# Fitting an antibody to ribosomal protein uL18

The surface our antibody covered was mostly loops, with basic side chains around a patch of aromatic and aliphatic ones. It belonged to the large ribosomal subunit protein uL18 from Candidatus Daviesbacteria, possibly just one domain of it.

Target sequence: MKIRKRIVGTEKSPRLSVFRSSKHIYAQIIDDSQGKTLVSVSDLTISGKKTEKAYAVGKKLAEKAVKKKITEVIFDRGGFLYHGRITELAKGAREGGLKF

Starting antibody Fv: VH: EVQLVESGGGLVQPKGSLKLSCAASGFTFSSYYMNWVRQAPGKGLEWVARIDDKAYNYATYYADSVKDRFTISRDDSQSMLYLQMNNLKTEDTAMYYCVRLNVGSVPNPDPPPFDYWGQGTLVTVSA VL: DIQMTQSTSSLSASLGDRVTISCRASQDIDDDLNWYQQKPDGTVKVLIYYTDKLHSGVPSRFSGSGSGTDYSLTISNLEQEDIATYFCQQIFKTPYTFGGGTKLEIK

Structure prediction before any mutation:
């Protein structure tokens, strides 16, 4: 069971939260001060290898965030080890314009 | 140098209790997840428990075989990992290893995860 | 829980041989598979992490491969010091289960 951690976002630097299963990866940007999801993206409609899809999810999330004037985030690996698809998502998010 | 030194093993009767310790040195203990892994005599390795770092509120995870009987804990100020074992059974007889888990971070991706193991402490549960 | 199966529990080979040890997961573990060597004295060391990454100081005759549910450890040019028991472990999700081990002996 995942419990909300000490990694907390704000309105100015919201939290980029990641979740993955064996088949899919999901990401959202959360304003923890309001308990509100600002942007979300999944790989459910993206084709390709899992790592390529993870990169695409990160990039798409970032592009949507930038359109909403969100450029700085706090990256939350969601209790997952920082490797593989998690790091590919982070690469895509940075290329899409997010700073962290 | 990284060192993990387990202690507190010994002979205990079924339904008894025992507390294991692991003293860590040579690294920033508070930055790592910590685990217990055990090996029954002549058998394979079995993961027992994990405890996260402070950033993840020291969340704990257990193998089903020990859930509700064992409690993993840590003291970051003393660089100590613990395993409280209650209601012990003969099948808990094993060498218990302290193992650190490198979870990686944004500036340091893809580290080897279970990179250092202690030498173990033997727990024998016998009537 | 994810079950990890090493179908060969004991393996005999000659010095210089190429040896392959198999490991199968009960579900896709997304390459989150490590290999460990346990020497006869009980010492455990990581050889390969995340399927195919060689840990620092491990000889290049060790290699890992696989994906999805099927993984392998290969030892080329087998040496006397490679006498050990080899375990796979998934770290995709807790509980971080191990395979049953494969004991390697020299003929």
């Amino acid at each position: 069971m995942k419990i909300r951690k000490r990694i907390v976002g704000t309105e100015k630097s919201p939290r980029l939260s990641v979740f993955r299963s064996s088949k899919h990866i999901y990401a959202q940007i959360i304003d923890d001060s309001q308990g509100k999801t600002l942007v979300s993206v999944s790989d459910l409609t993206i084709s390709g290898k899992k790592t390529e899809k993870a990169y695409a999810v990160g990039k798409k999330l970032a592009e949507k965030a930038v359109k909403k004037k969100i450029t700085e985030v706090i990256f939350d690996r969601g209790g997952f080890l920082y490797h593989g698809r998690i790091t590919e998502l982070a690469k895509g998010a940075r290329e899409g314009g997010l700073k962290f | 140098e990284v060192q993990l030194v387990e202690s507190g093993g010994g002979l205990v009767q079924p339904k008894g209790s025992l507390k294991l310790s692991c003293a860590a040195s040579g690294f920033t203990f508070s930055s790592y997840y910590m685990n217990w892994v055990r090996q029954a005599p002549g058998k394979g390795l079995e993961w027992v428990a994990r405890i996260d770092d402070k950033a993840y509120n020291y969340a704990t995870y257990y193998a089903d075989s020990v859930k509700d009987r064992f409690t993993i804990s840590r003291d970051d100020s003393q660089s100590m990992l613990y395993l409280q074992m209650n209601n012990l059974k003969t099948e808990d007889t094993a060498m218990y290893y302290c193992v650190r888990l490198n979870v990686g971070s944004v500036p340091n991706p893809d580290p080897p995860p279970f990179d250092y193991w202690g030498q173990g402490t033997l727990v024998t549960v016998s009537a | 829980d994810i079950q990890m199966t090493q179908s060969t529990s004991s393996l005999s080979a000659s010095l210089g041989d190429r040896v392959t040890i198999s490991c199968r997961a009960s579900q896709d573990i997304d390459d989150d598979l490590n290999w460990y060597q346990q020497k006869p004295d009980g010492t455990v060391k990581v050889l390969i992490y995340y399927t195919d990454k060689l840990h620092s100081g491990v000889p290049s005759r060790f290699s890992g491969s696989g994906s999805g549910t099927d993984y392998s450890l290969t030892i080329s040019n087998l040496e006397q010091e490679d006498i050990a028991t080899y375990f796979c472990q998934q770290i995709f999700k807790t509980p971080y289960t191990f395979g049953g081990g494969t004991k390697l002996e020299i003929k």

Every structure and binding change here came from computation, and none was measured. HC and LC denote the antibody's heavy and light chains, numbered sequentially along each chain. A script chose the substitutions, building each candidate on the best design so far.

## HC alanine 55 to valine, HC tyrosine 56 to valine, LC aspartate 28 to leucine

In CDR-H2, HC Ala55 grazed target Arg6 and Ile7, while HC Tyr56 lay against target Ile7, Arg77 and Gly79 and hydrogen-bonded to Asp76. In CDR-L1, LC Asp28 touched target Ser22 and formed a salt bridge with Lys50.

At first pass, this trio seemed to hurt predicted binding badly. No reliable pose emerged. Losing both an aromatic ring and a charge pair may have been too much.

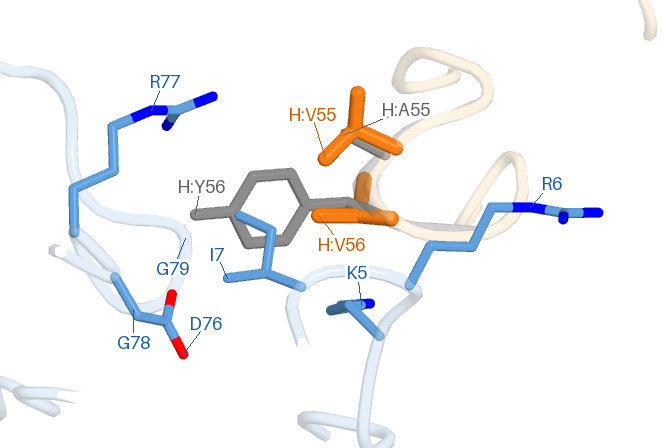
HC tyrosine 56 and alanine 55 to valine, overlaid on the earlier pose near target Arg6, Ile7 and Arg77, with old side chains gray, new ones orange and target residues blue. The close-ups each come from a single predicted structure, whose polar contacts are dashed; the description keeps to bonds found in a majority of the models.

## HC aspartate 52 to glutamate, LC aspartate 28 to serine

HC Asp52, in CDR-H2, had no lasting target contact, whereas LC Asp28 paired with target Lys50.

Predicted affinity was severely compromised, and the complex could not be placed with confidence. Serine cannot form that salt bridge, though the longer glutamate might also have disturbed its own loop.

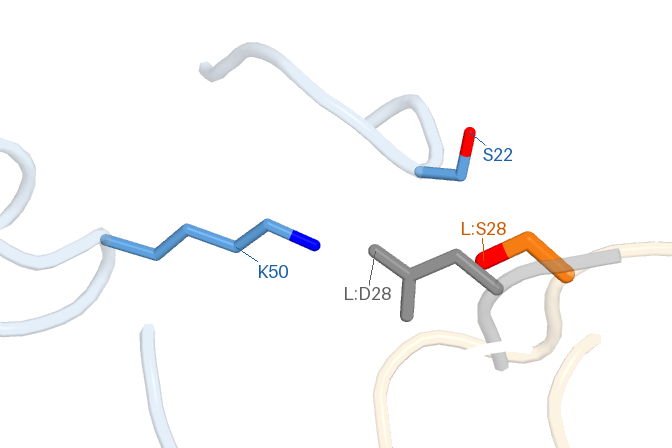
LC aspartate 28 to serine, beside target Ser22 and Lys50.

## HC tyrosine 56 to threonine, LC aspartate 28 to glutamate, LC aspartate 32 to leucine

HC Tyr56 rested on target Ile7 and Arg77, and LC Asp28 met target Lys50. LC Asp32, also in CDR-L1, bridged to target Arg20 and hydrogen-bonded to His83.

I called this set a heavy loser for predicted binding. Its pose was unresolved. Glutamate preserved the charge at LC 28, so I suspected the lost ring or the lost acid at LC 32.

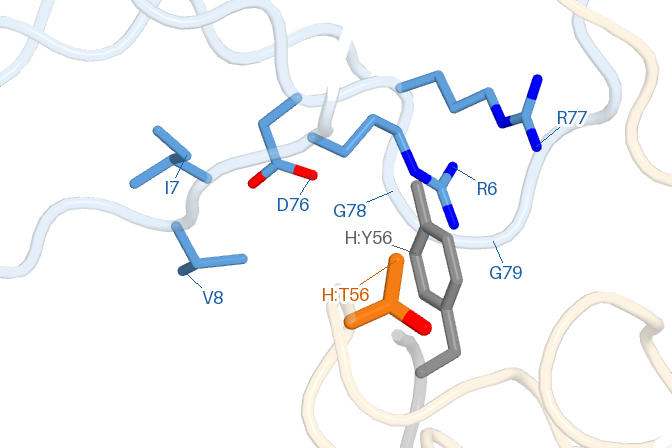
HC tyrosine 56 to threonine, near target Ile7, Asp76 and Arg77.

## HC lysine 54 to alanine, HC serine 105 to threonine

HC Lys54, in CDR-H2, leaned on target Arg6 and hydrogen-bonded to it through the backbone, bringing two positive charges close. HC Ser105, in CDR-H3, brushed target Tyr82.

With this pair included, the binder was expected to track the best design so far closely, and we kept the original. Alanine only skimmed target Lys5 and Arg6, while threonine still brushed Tyr82. Relief from repulsion may have offset the lost contacts.

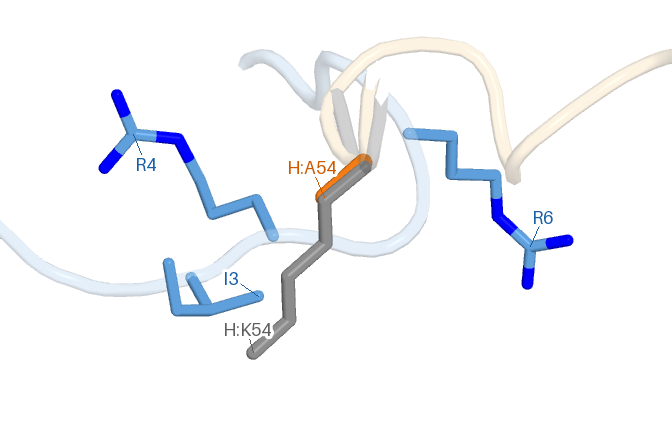
HC lysine 54 to alanine, near target Arg4 and Arg6.

## HC alanine 55 to aspartate, HC valine 103 to tyrosine

HC Ala55 sat lightly against target Arg6 and Ile7. HC Val103, in CDR-H3, nestled against target Arg77 and Leu81 and shared a main-chain hydrogen bond with Tyr82.

With both substitutions in place, predicted binding fell sharply. There was no dependable structure to inspect, but a tyrosine ring could have crowded that close backbone pairing.

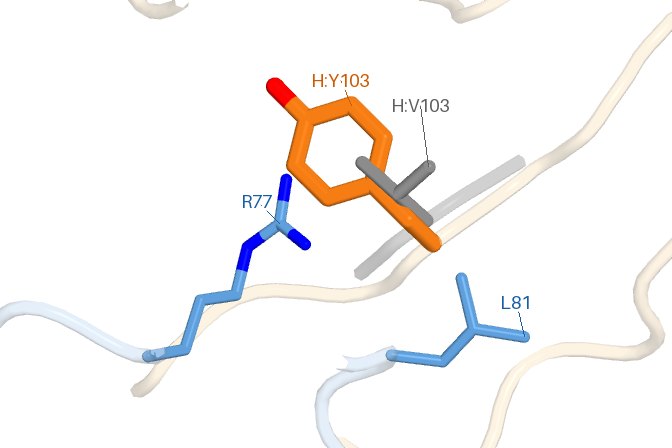
HC valine 103 to tyrosine, beside target Arg77 and Leu81.

## HC proline 111 to methionine, LC tyrosine 50 to asparagine

HC Pro111, in CDR-H3, just reached target Tyr82. LC Tyr50, in CDR-L2, lay against target His83.

On a quick look, these seemed very damaging to modelled binding, and the pose became uncertain. Asparagine offers histidine little packing surface, and removing proline may have loosened CDR-H3.

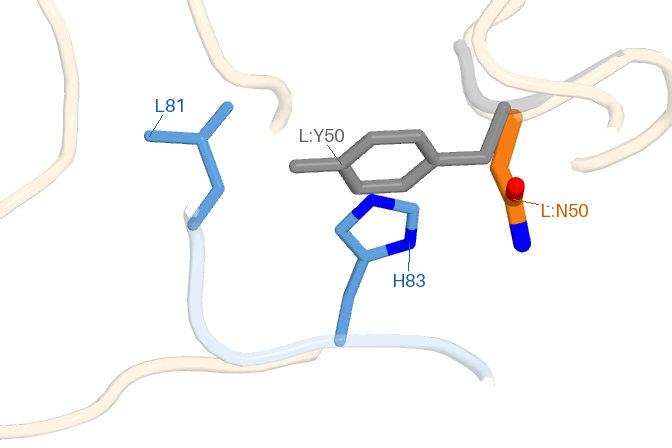
LC tyrosine 50 to asparagine, overlaid on the earlier pose near target Leu81 and His83.

## HC valine 103 to glycine, LC isoleucine 91 to leucine

Both old residues met target Leu81: HC Val103 directly, along with target Arg77, and LC Ile91 marginally, from CDR-L3.

Computed affinity was greatly weakened, with no trustworthy arrangement of the complex. Glycine may have made the backbone that paired with target Tyr82 too flexible, although leucine's different branching could also have mattered.

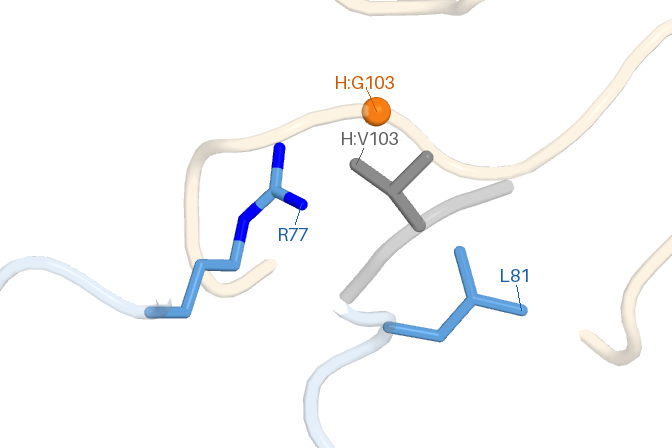
HC valine 103 to glycine, overlaid on the earlier pose near target Arg77 and Leu81.

## HC tyrosine 33 to arginine, HC serine 105 to asparagine, LC isoleucine 91 to valine

HC Tyr33, in CDR-H1, hydrogen-bonded to target Arg77. HC Ser105 and LC Ile91 only grazed target Tyr82 and Leu81, respectively.

I counted this combination a major loss for predicted binding. It yielded no convincing pose. Placing one arginine opposite another suggested repulsion, though that substitution was never tested alone.

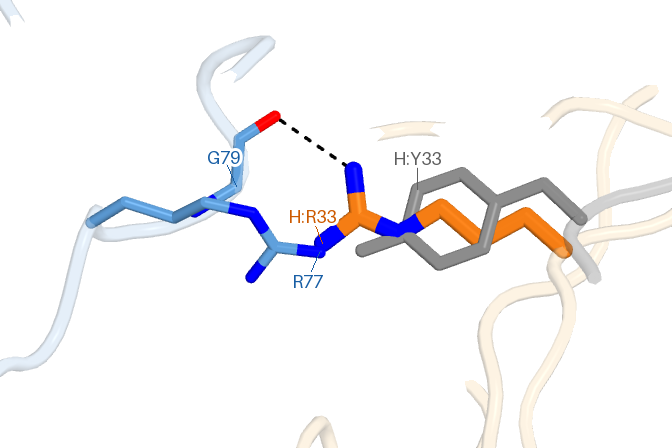
HC tyrosine 33 to arginine, near target Arg77 and Gly79.

## HC tyrosine 56 to serine, LC tyrosine 50 to serine

HC Tyr56 covered target Ile7, Arg77 and Gly79, and LC Tyr50 covered target His83.

Carrying both serines, the binder was expected to fall far short of the best design so far. Its position on the target was unclear. Serine kept a hydroxyl but probably could not replace either ring's reach and packing.

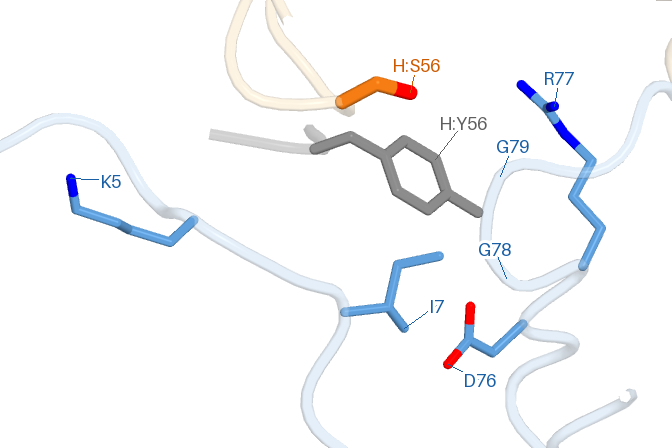
HC tyrosine 56 to serine, near target Ile7, Asp76 and Arg77.

## HC asparagine 57 to aspartate, HC proline 113 to leucine

HC Asn57, in CDR-H2, lightly touched target Lys5. HC Pro113, in CDR-H3, made no consistent contact.

With these in place, modelled binding dropped steeply and no firm pose remained. The contacts did not explain it, since an acid near lysine looked reasonable. Perhaps the proline supported the loop's shape.

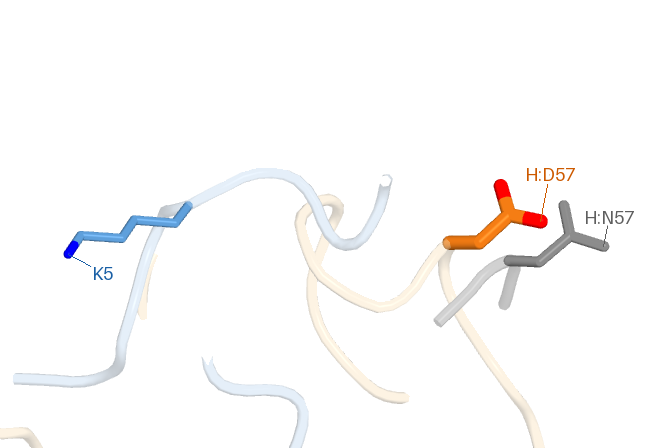
HC asparagine 57 to aspartate, beside target Lys5.

## HC alanine 55 to tryptophan, LC tyrosine 50 to serine

HC Ala55 lay at the edge of target Arg6 and Ile7, while LC Tyr50 rested on target His83.

At first glance, the pair seemed to cost a great deal of predicted binding. The pose was again unreliable. Tryptophan may have been too bulky, and the loss of histidine packing was equally suspect.

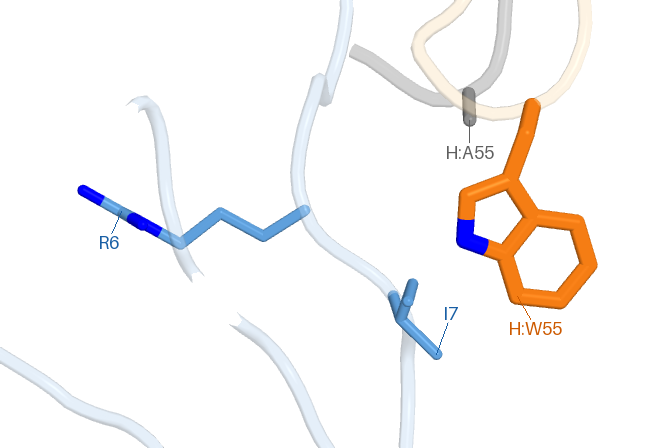
HC alanine 55 to tryptophan, near target Arg6 and Ile7.

## HC aspartate 110 to serine, LC isoleucine 91 to valine

HC Asp110, in CDR-H3, paired its backbone with target Tyr82 and pressed against His83. LC Ile91 scarcely reached target Leu81.

Predicted affinity improved, and this candidate became the best design so far. Serine kept the backbone bond without the histidine packing, and valine now packed against target Leu81. HC Tyr56 lost contact with target Gly79, as did HC Pro109 with target Tyr82. Smaller side chains may have let the loops settle better. The same valine had appeared in a poor candidate, so its companions evidently mattered.

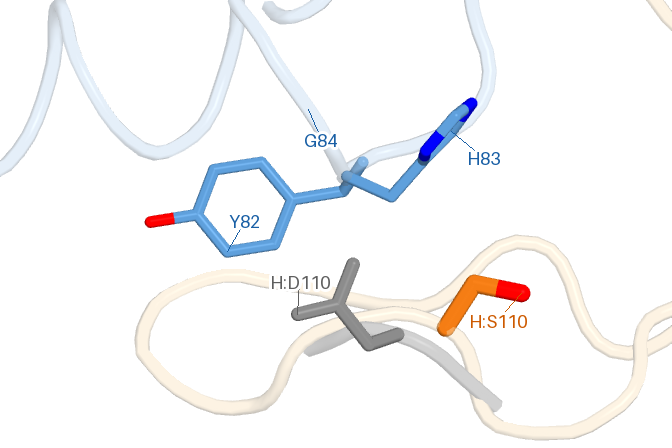
HC aspartate 110 to serine, near target Tyr82, His83 and Gly84.

## HC tyrosine 33 to serine, HC valine 103 to alanine

Both old residues contacted target Arg77, HC Tyr33 by a hydrogen bond and HC Val103 by packing. The valine also met target Leu81 and Tyr82.

I called this pair a winner for predicted binding, and we carried it forward. Serine made no stable contact, and alanine retained only the backbone bond to target Tyr82. HC Arg50 gained a hydrogen bond to target Gly79's backbone, despite approaching the like-charged Arg77. HC Asn57 settled against target Arg6, while HC Tyr56 lost its bond to target Asp76. Less bulk may have allowed a better fit, with alanine still restraining the backbone more than glycine would.

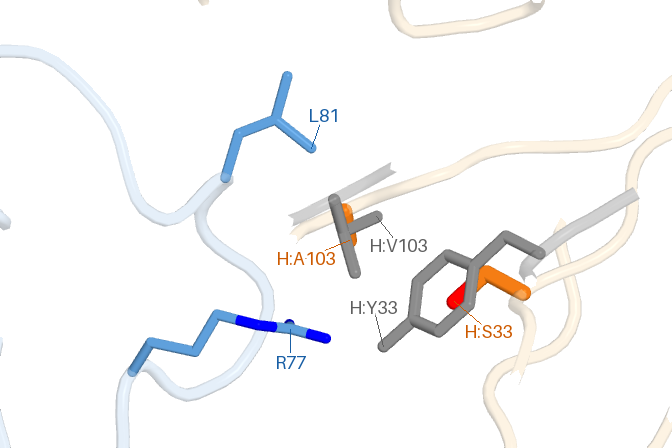
HC valine 103 to alanine and HC tyrosine 33 to serine, near target Arg77 and Leu81.

## HC asparagine 57 to tyrosine, HC proline 107 to glutamate, LC aspartate 28 to glutamate

HC Asn57 now both touched and hydrogen-bonded to target Arg6. HC Pro107, in CDR-H3, skimmed target Tyr82 and Arg94, and LC Asp28 paired with target Lys50.

With all three included, the binder was expected to outbind the best design so far, and it took over that place. Tyrosine lay against target Arg6 and hydrogen-bonded to Ile7's backbone, and HC Lys54 gained packing on that arginine. LC Glu28 kept the salt bridge, while HC Glu107 found no steady partner. An aromatic ring suits arginine's flat face, making tyrosine a plausible contributor, though no candidate isolated it.

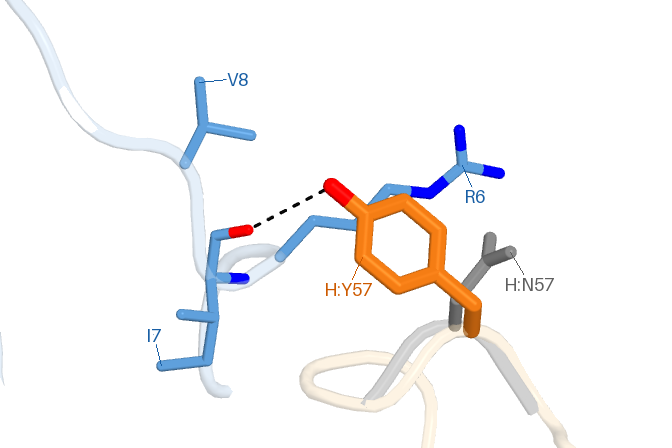
HC asparagine 57 to tyrosine, near target Arg6, Ile7 and Val8.

## HC alanine 55 to aspartate, HC serine 110 to glutamine

By now HC Ala55 shared a main-chain bond with target Ile7. HC Ser110 had one with target Tyr82, and also touched and hydrogen-bonded to His83.

With these substitutions, predicted binding fell, and we set them aside. Both backbone bonds survived, and aspartate added packing on target Arg4 and Arg6 plus a salt bridge to Arg4. Glutamine still touched target His83 but lost the hydrogen bond. That loss, or the cost of stripping water from aspartate, may have outweighed the new charge pair.

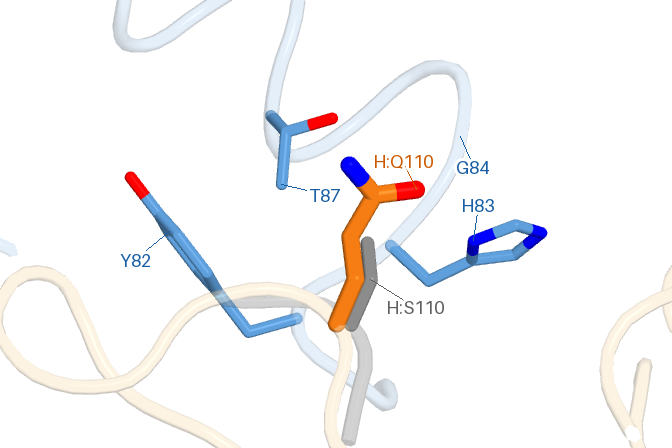
HC serine 110 to glutamine, near target Tyr82, His83 and Thr87.

## HC alanine 103 to isoleucine, HC proline 111 to leucine

HC Ala103 held its backbone bond to target Tyr82, which HC Pro111 just grazed.

On a quick pass, this pair seemed to hurt predicted binding severely. Isoleucine kept the bond and added packing against target Arg77 and Leu81, while leucine made no lasting contact. Elsewhere, HC Val106 left target Phe75, HC Ser110 lost its bond to target His83, and LC Gln27 lost one to target Ser22. Added bulk or the missing proline probably shifted CDR-H3.

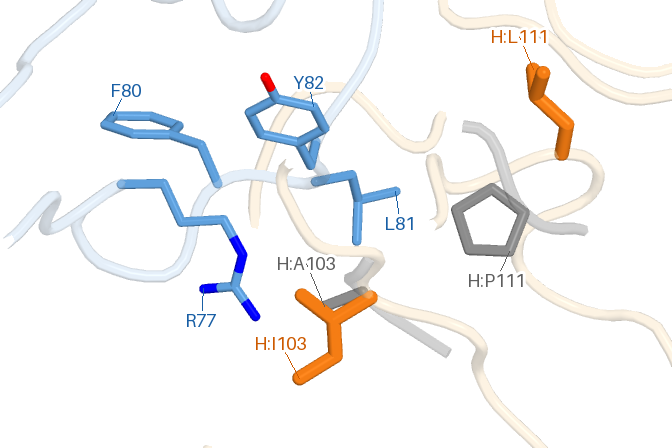
HC alanine 103 to isoleucine and HC proline 111 to leucine, near target Arg77, Leu81 and Tyr82.

## What this target wanted

The overall best design combined HC Ser33, Tyr57, Ala103, Glu107 and Ser110 with LC Glu28 and Val91. It had a confidently modelled interface and was predicted to bind far better than the start.

Final sequence: VH: EVQLVESGGGLVQPKGSLKLSCAASGFTFSSYSMNWVRQAPGKGLEWVARIDDKAYYYATYYADSVKDRFTISRDDSQSMLYLQMNNLKTEDTAMYYCVRLNAGSVENPSPPPFDYWGQGTLVTVSA VL: DIQMTQSTSSLSASLGDRVTISCRASQEIDDDLNWYQQKPDGTVKVLIYYTDKLHSGVPSRFSGSGSGTDYSLTISNLEQEDIATYFCQQVFKTPYTFGGGTKLEIK

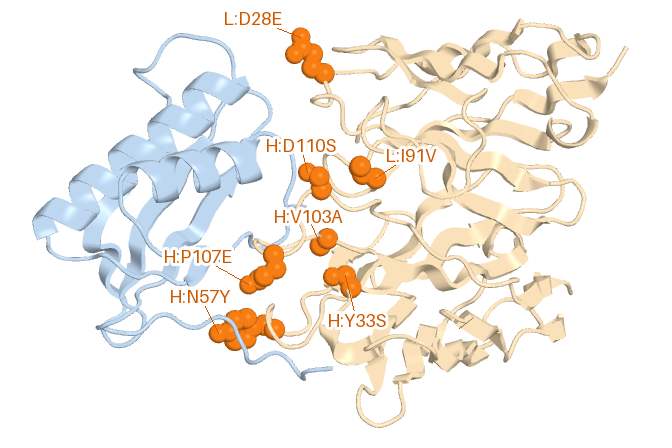
The final complex, with the target pale blue, the binder pale orange and side chains differing from the start as orange spheres.

The predictions favored small residues at HC 103 and 110, alanine and serine, whose backbones paired with target Tyr82. Nonpolar side chains surrounded them: HC Leu101, HC Pro113 and LC Val91 met target Leu81, and HC Val106 met target Phe75, Tyr82 and Phe100.

They also favored tyrosines at HC 56 and 57 along target Arg6, Ile7 and Arg77, and at LC 50 against target His83. LC Phe92 covered target Arg20 and Ser22, while acids at LC 28, 30 and 32 answered target Lys50, Arg85 and Arg20.

Candidates fared poorly in the predictions when they shrank HC Tyr56 or LC Tyr50, removed the acid at LC 28 or 32, enlarged HC Ala55, put arginine at HC 33, used glycine or a bulky residue at HC 103, or replaced HC Pro111 or Pro113. Because substitutions always came in groups, each warning remained an inference. Overall, the predictions favored preserving backbone pairing and loop fit over simply adding contacts.